Mutations in a minibinder against ecotin from Cyanophyceae

Target, ecotin from Cyanophyceae: MALGWAGSLALLACAPMVRAVPRLDLKPYPAPAAGEVRWVIQLPGVLRPSPDPLLSPSPADWRVELIVGRELEVDCNRVMLNGRIRRESLPGWGYAIYRVSGGELGPSTRMACPPEPPPRRAFVPLAGPPTVVPYNASLPIVIYAPKDLQVRWRLWKAETRQQEARRQ

Starting minibinder: QEPSEEELQELFRLFVDFLQYSKNHGEHPELTKKYKGEDGFNFTQEEFLRLLKKYREPFIEFLRRKAQ

In silico complex, binder last:
Amino acid sequence: MALGWAGSLALLACAPMVRAVPRLDLKPYPAPAAGEVRWVIQLPGVLRPSPDPLLSPSPADWRVELIVGRELEVDCNRVMLNGRIRRESLPGWGYAIYRVSGGELGPSTRMACPPEPPPRRAFVPLAGPPTVVPYNASLPIVIYAPKDLQVRWRLWKAETRQQEARRQ
Amino acid sequence: QEPSEEELQELFRLFVDFLQYSKNHGEHPELTKKYKGEDGFNFTQEEFLRLLKKYREPFIEFLRRKAQ
């Protein structure tokens, strides 16, 4: 009895890492088409400022990287996936969605690989520059992708310091 | 009584519509300047509830027009 309450007190002593936000539901977002999956990222609310003084304290300075790809068996030959993540606006109020096309194997070298190291499974993202979107926990990030692809994400955080560019 | 999570989501969706309407018509600039942007509207749940109370009358009027 007392040990269970001590565990509960430890949970109560942990300050929440995020502040709650109101959240848009998925009603404005269309169902996926055949052969498509609708992926949804629900961000964890308004994040507390980082204690690191090198990182911006502003909650507006977070960004979300969208990472689309699939697991493939990878050997000594380079493997690339062709494809594109396109931002679109929904009709009406203009909420963003992301639509993924492609996911096919791109050009690759065709070398005979030595037996060591053996091929390994790896997550191979679409080729190209990263897709980075604003952090707003009140809005779902909604991505429509072909069913053979997977969607991952991670956060970026701006530094506090700005540097001046050279006039040239 | 406190609204359910589902009711709170519906109120938020309607309030976002109200913010977009206000921005498009140049109404309530103090609100839309603070909470508008490409990434939509961003505030805490505590702030949202406070804004609902502060803008109650124009929000209800917006809802009446939307229902027509």
């Amino acid at each position: 009895m007392a040990l269970g309450w001590a565990g509960s007190l430890a949970l109560l002593a942990c300050a929440p890492m995020v502040r709650a936000v109101p959240r848009l539901d998925l009603k404005p977002y269309p169902a996926p088409a055949a052969g498509e999956v609708r992926w949804v990222i629900q961000l964890p609310g308004v994040l507390r400022p980082s204690p690191d003084p090198l990182l911006s304290p502003s909650p507006a300075d977070w960004r979300v990287e969208l990472i689309v790809g699939r697991e493939l068996e990878v050997d000594c030959n380079r493997v690339m996936l062709n494809g594109r993540i396109r931002r679109e606006s929904l009709p009406g109020w203009g909420y963003a969605i992301y639509r993924v096309s492609g996911g096919e194997l791109g050009p690759s070298t065709r070398m005979a690989c030595p037996p060591e190291p053996p091929p390994r499974r790896a997550f191979v993202p679409l080729a190209g520059p990263p897709t980075v979107v604003p952090y707003n926990a009140s809005l779902p990030i909604v991505i429509y992708a072909p069913k053979d692809l997977q969607v991952r994400w991670r956060l970026w955080k701006a530094e506090t310091r700005q540097q001046e560019a050279r006039r040239q | 009584q406190e609204p359910s999570e589902e009711e709170l989501q519906e109120l938020f969706r309607l309030f976002v519509d109200f913010l977009q309407y206000s921005k498009n018509h140049g109404e309530h600039p103090e609100l839309t300047k603070k909470y508008k942007g490409e990434d939509g509207f961003n505030f805490t749940q505590e702030e949202f509830l406070r804004l609902l109370k502060k803008y109650r009358e124009p929000f209800i009027e917006f809802l009446r027009r939307k229902a027509q």

All structures and binding effects here were predicted by a model, and experiments might show otherwise.

1. The binder mutations Asp17Ile and Phe41Tyr together ranked far worse than the starting design, the initial reference. Asp17, in helix 1, had rested against target Trp93, and the backbone of loop residue Phe41 had hydrogen-bonded to target Asn136. The variant could not be placed reliably on the target, and neither mutation could be blamed alone.

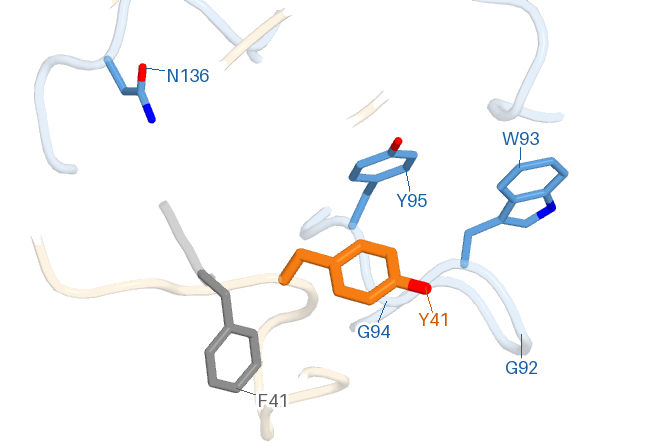
Phe41Tyr near target Trp93, Tyr95 and Asn136, with the old side chain gray, the new one orange and target residues blue. Only one of the repeated predictions is pictured each time, with dashes for its possible hydrogen bonds; the text goes by what most predictions agree on, which may be fewer bonds.

2. Thr32Val with Thr44Leu gave a poorer predicted binder. Thr32, in helix 2, had made no consistent target contact, whereas loop residue Thr44 had touched target Arg19. Both mutations exchanged a hydroxyl-bearing side chain for a hydrocarbon, but without a dependable model of the complex the cause remained open.

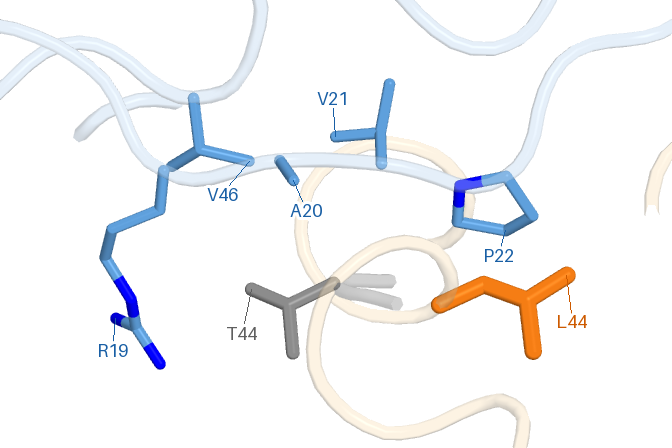
Thr44Leu overlaid on the reference pose, with target Arg19, Ala20, Val21 and Pro22.

3. Phe12Tyr came out far behind in the prediction. From helix 1, Phe12 had nestled among target Pro22, Arg23, Leu24 and Ser138. No trustworthy placement emerged for the variant. Since tyrosine adds only a hydroxyl, the site may have lacked the room or the hydrogen-bond partner for a polar ring tip.

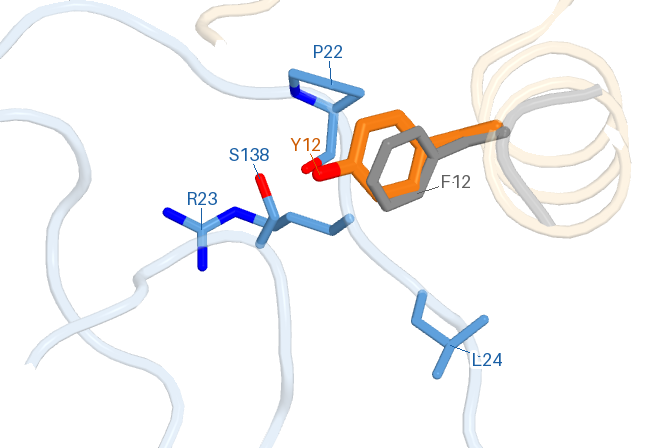
Phe12Tyr overlaid on the reference pose, with target Pro22, Arg23, Leu24 and Ser138.

4. With Phe43Gln, the modelled interaction became much weaker. This loop phenylalanine had lain against target Pro22, and aromatic faces pair well with proline rings. A flexible, polar amide probably could not replace that contact, although the variant's bound geometry was uncertain.

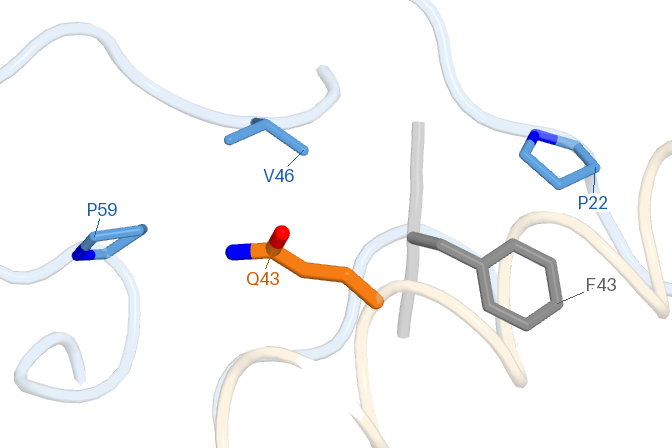
Phe43Gln overlaid on the reference pose, with target Pro22, Val46 and Pro59.

5. The pair Arg13Tyr and Asp39Asn ranked worse. Arg13, in helix 1, had touched target Leu24 and formed a salt bridge with target Asp25, despite the nearby positive charge of target Lys27. Loop residue Asp39 had made a backbone hydrogen bond to target Asn136. Losing the salt bridge was a plausible cost, but the mutations came together and yielded no reliable complex.

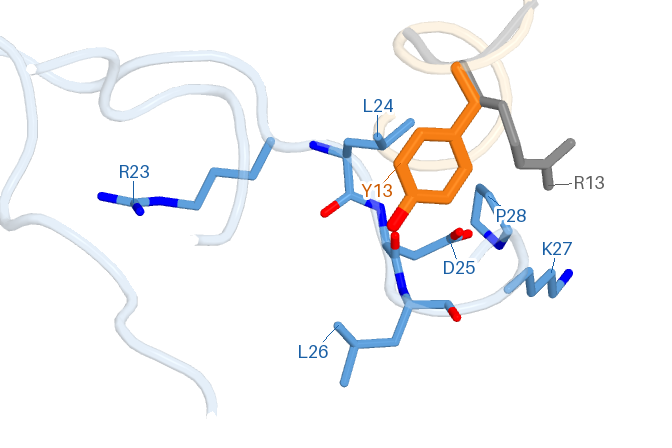
Arg13Tyr overlaid on the reference pose, with target Leu24, Asp25 and Lys27.

6. Val16Leu combined with Lys36Val was expected to hurt binding. Val16, in helix 1, had contacted target Tyr95, while loop residue Lys36 had no regular partner on the target. The larger leucine might have crowded that tyrosine, or the new valine might have disturbed the binder loop; the uncertain structure could not distinguish these possibilities.

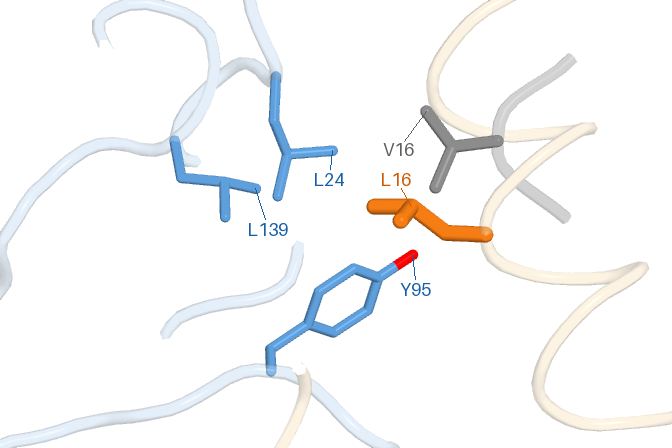
Val16Leu with target Leu24, Tyr95 and Leu139.

7. Gln20His came out ahead in the prediction and became the reference. Gln20, in helix 1, had leaned on target Trp93. Histidine kept that contact and added a hydrogen bond to the same residue's backbone. Its rigid ring may have held a polar group in place better than the mobile glutamine.

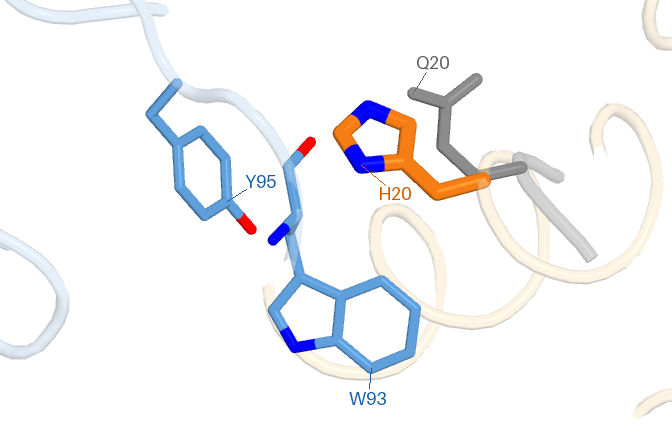
Gln20His with target Trp93 and Tyr95.

8. Asp39Thr made a much poorer predicted binder. In the His20 reference, Asp39 had sat against target Pro134. Threonine removed the charge and introduced a branch next to the backbone, either of which might have unsettled the loop, but its own contacts could not be established.

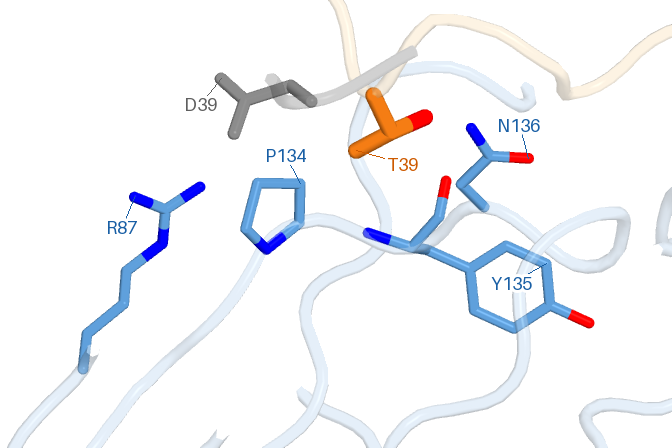
Asp39Thr overlaid on the reference pose, with target Arg87, Pro134 and Asn136.

9. Asp39Asn alone ranked far worse. Asparagine is nearly the same shape as aspartate, so the old contact with target Pro134 hardly explained the result, and the variant had no dependable pose. Together with the threonine result, this suggested that the loop, as it then stood, benefited from a negative charge here.

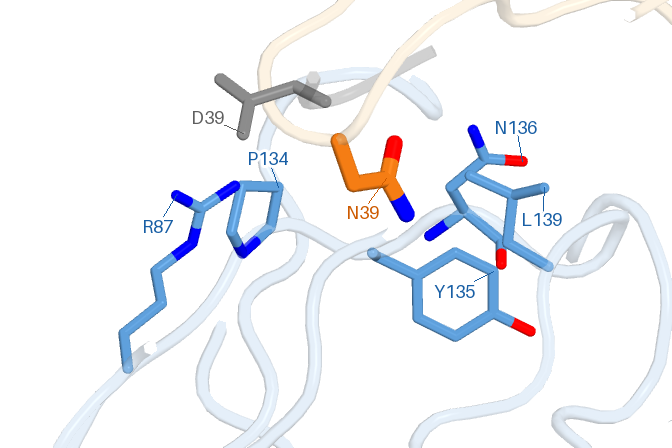
Asp39Asn overlaid on the reference pose, with target Arg87, Pro134 and Asn136.

10. Glu38Tyr and Gln45Leu strengthened the modelled interaction, and both were carried forward. Loop residue 38 traded a salt bridge with target Arg87 for packing across target Trp93, Gly94 and Tyr95, a surface suited to an aromatic ring. In helix 3, Leu45 retained the glutamine's main-chain hydrogen bond to target Ala20 and its contacts with target Ala20 and Val21, and also reached target Pro22. Elsewhere, binder Arg13 gained contacts with target Lys27 and Trp93, and binder Phe41 with target Leu139, while binder Asp17 and His20 stopped packing against target Trp93 and binder Asp39 left target Pro134. Added nonpolar contact probably helped, though the credit could not be divided between the mutations.

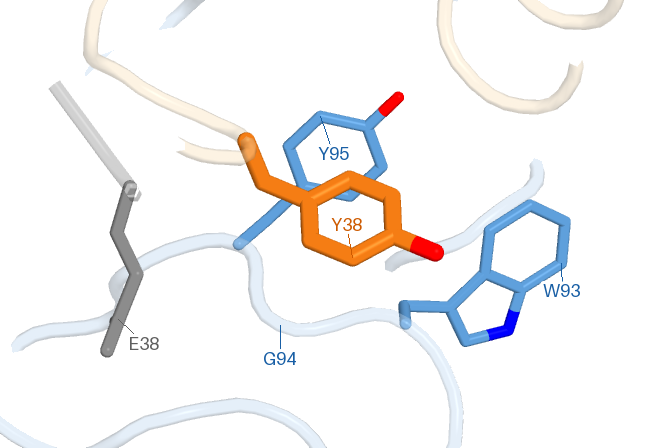
Glu38Tyr with target Trp93, Gly94 and Tyr95, the earlier binder overlaid on the variant's pose.

11. Tyr38Glu with Asp39Asn fell far behind the new reference in the prediction. Glu38 gave up the tyrosine's contacts with target Trp93, Gly94 and Tyr95 and only grazed target Pro134. Asp39 had by then taken over the salt bridge to target Arg87, whereas Asn39 found no lasting partner. The binder shifted, its Arg13 losing target Lys27 and Pro28 and its Leu45 losing target Pro22, as though the loop had been steadying the whole interface.

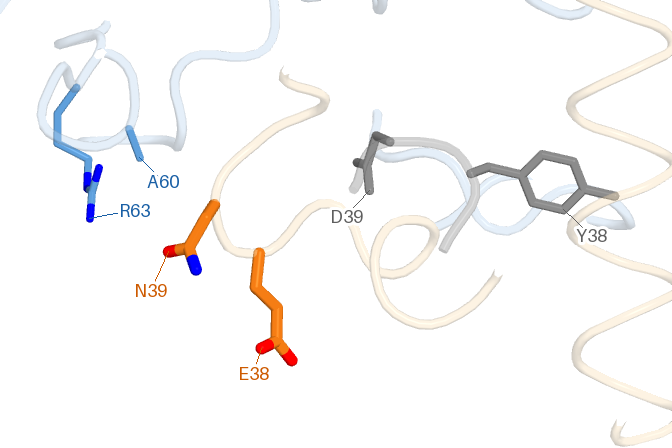
Tyr38Glu and Asp39Asn with target Ala60 and Arg63, the earlier binder overlaid on the variant's pose.

12. Phe12Glu was expected to hurt binding greatly. It removed the ring seated among target Pro22, Arg23, Leu24 and Ser138, and no credible complex resulted. Burying a carboxylate is costly, and both this mutation and Phe12Tyr pointed to a site that preferred a wholly nonpolar side chain.

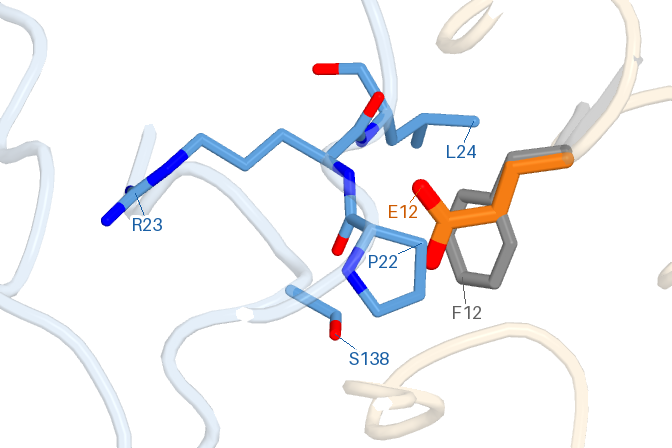
Phe12Glu overlaid on the reference pose, with target Pro22, Arg23, Leu24 and Ser138.

13. Asp39Asn, now made with Tyr38 and Leu45 in place, gave a better predicted binder and became the reference. Instead of the salt bridge to target Arg87, Asn39 hydrogen-bonded to the backbone of target Gly94 and Ala96 and lay against target Tyr95, which binder Val16 ceased to touch. Unlike a carboxylate, an amide can both donate and accept hydrogen bonds, which suits an exposed backbone. The same mutation had ranked far worse in variant 9, and variant 11 differed from this one only in having Glu38. Tyr38 therefore seemed to position the loop so that the amide could reach these partners.

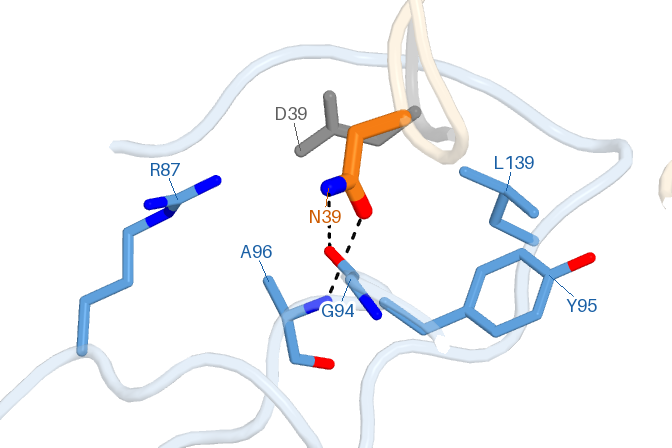
Asp39Asn with target Arg87, Gly94, Tyr95 and Ala96.

14. Asn39Tyr made the modelled interaction much weaker. The tyrosine contacted target Arg87 and Ala96, hydrogen-bonding to the former and to the backbone of the latter, but lost the bond to target Gly94 and the packing against target Tyr95. Packing also lapsed between binder Gln9 and target Arg23, and between binder Arg13 and target Asp25. The bulky ring's new contacts apparently did not compensate for the amide's close fit.

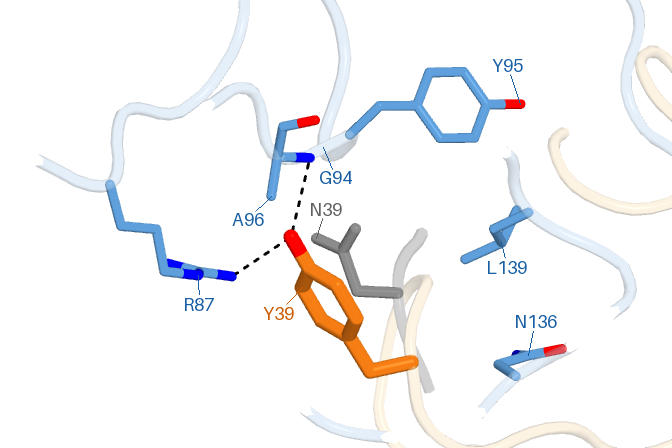
Asn39Tyr with target Arg87, Gly94, Tyr95 and Ala96.

15. Gln9Ile together with Tyr38Gln ranked far worse. Gln9, in helix 1, had met target Arg23 and Asp25, charged neighbours that might suit isoleucine poorly. The second mutation removed the ring covering target Trp93, Gly94 and Tyr95. Either could have been responsible, and the variant's position on the target was unresolved.

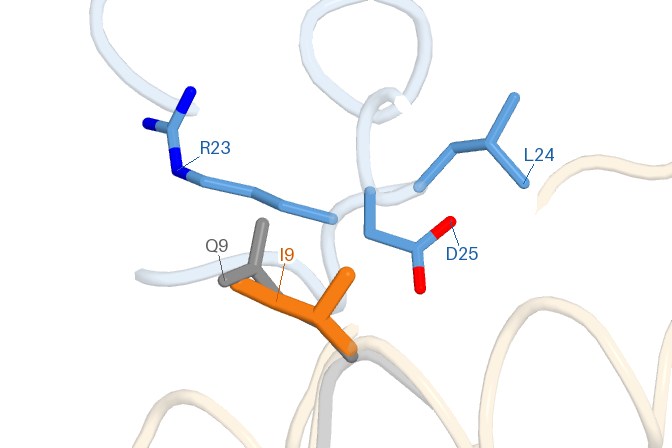
Gln9Ile overlaid on the reference pose, with target Arg23, Leu24 and Asp25.

16. Tyr38Ile came out behind in the prediction. Isoleucine still touched target Tyr95 and gained contact with target Leu139 and a backbone hydrogen bond to target Asn136, but no longer reached target Trp93 or Gly94. Although binder His20 regained its packing against target Trp93, binder Asn39 lost its contact with target Tyr95 and its bond to target Ala96, and binder Phe41 parted from target Leu139. Hydrophobicity alone thus seemed insufficient: the flat ring probably also organised its neighbours.

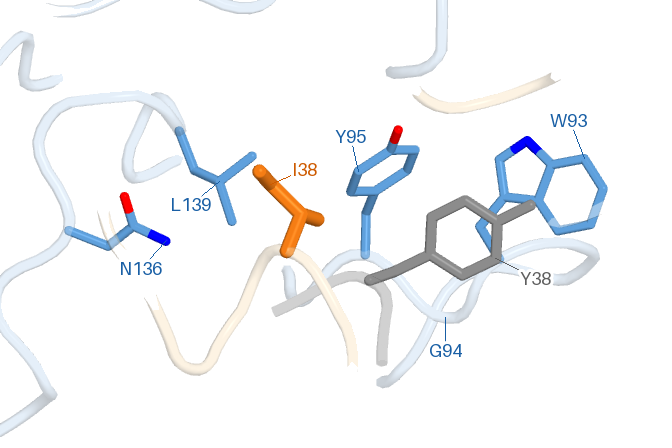
Tyr38Ile with target Trp93, Gly94, Tyr95, Asn136 and Leu139.

The best design was variant 13, which carried Gln20His, Glu38Tyr, Asp39Asn and Gln45Leu. It ranked far better than the start, and its interface was predicted with confidence.

Its sequence: QEPSEEELQELFRLFVDFLHYSKNHGEHPELTKKYKGYNGFNFTLEEFLRLLKKYREPFIEFLRRKAQ

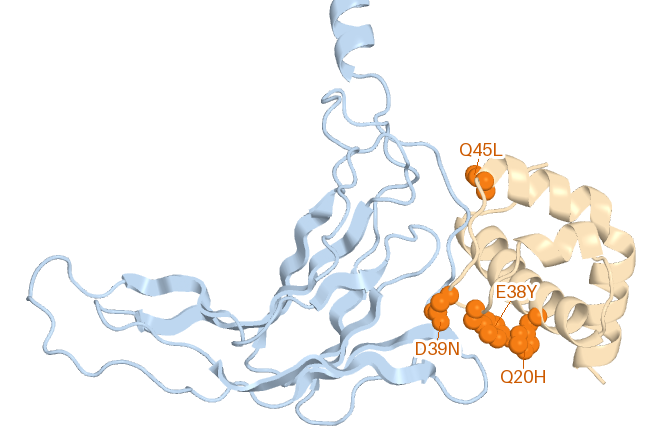
The final complex, with the target pale blue, the binder pale orange and the side chains that differ from the start as orange spheres.

The predictions favored a binder that engaged two main patches of the target. On the target loop from Arg19 to Pro28, they favored nonpolar side chains gathered around Pro22: binder Phe12, Phe43, Phe48 and Leu45, although Phe48 was never varied and Leu45 was never introduced alone. Polar binder residues bordered this cluster, with Gln9 against target Arg23 and Asp25, and Arg13 and Glu46 forming salt bridges to target Asp25 and Arg19, respectively.

On the target stretch from Trp93 to Ala96, they favored an aromatic ring at binder position 38 and, beside it, a small amide at 39 able to hydrogen-bond to the target backbone. Binder Phe41 added contacts with target Asn136 and Leu139. Histidine was preferred to glutamine at binder position 20, though it made no steady contact in the final complex. The predictions disfavored added polarity at binder positions 12 and 43, replacement of Tyr38 by glutamate or isoleucine, a bulky ring at 39, and removal of the charge at 39 without Tyr38 alongside.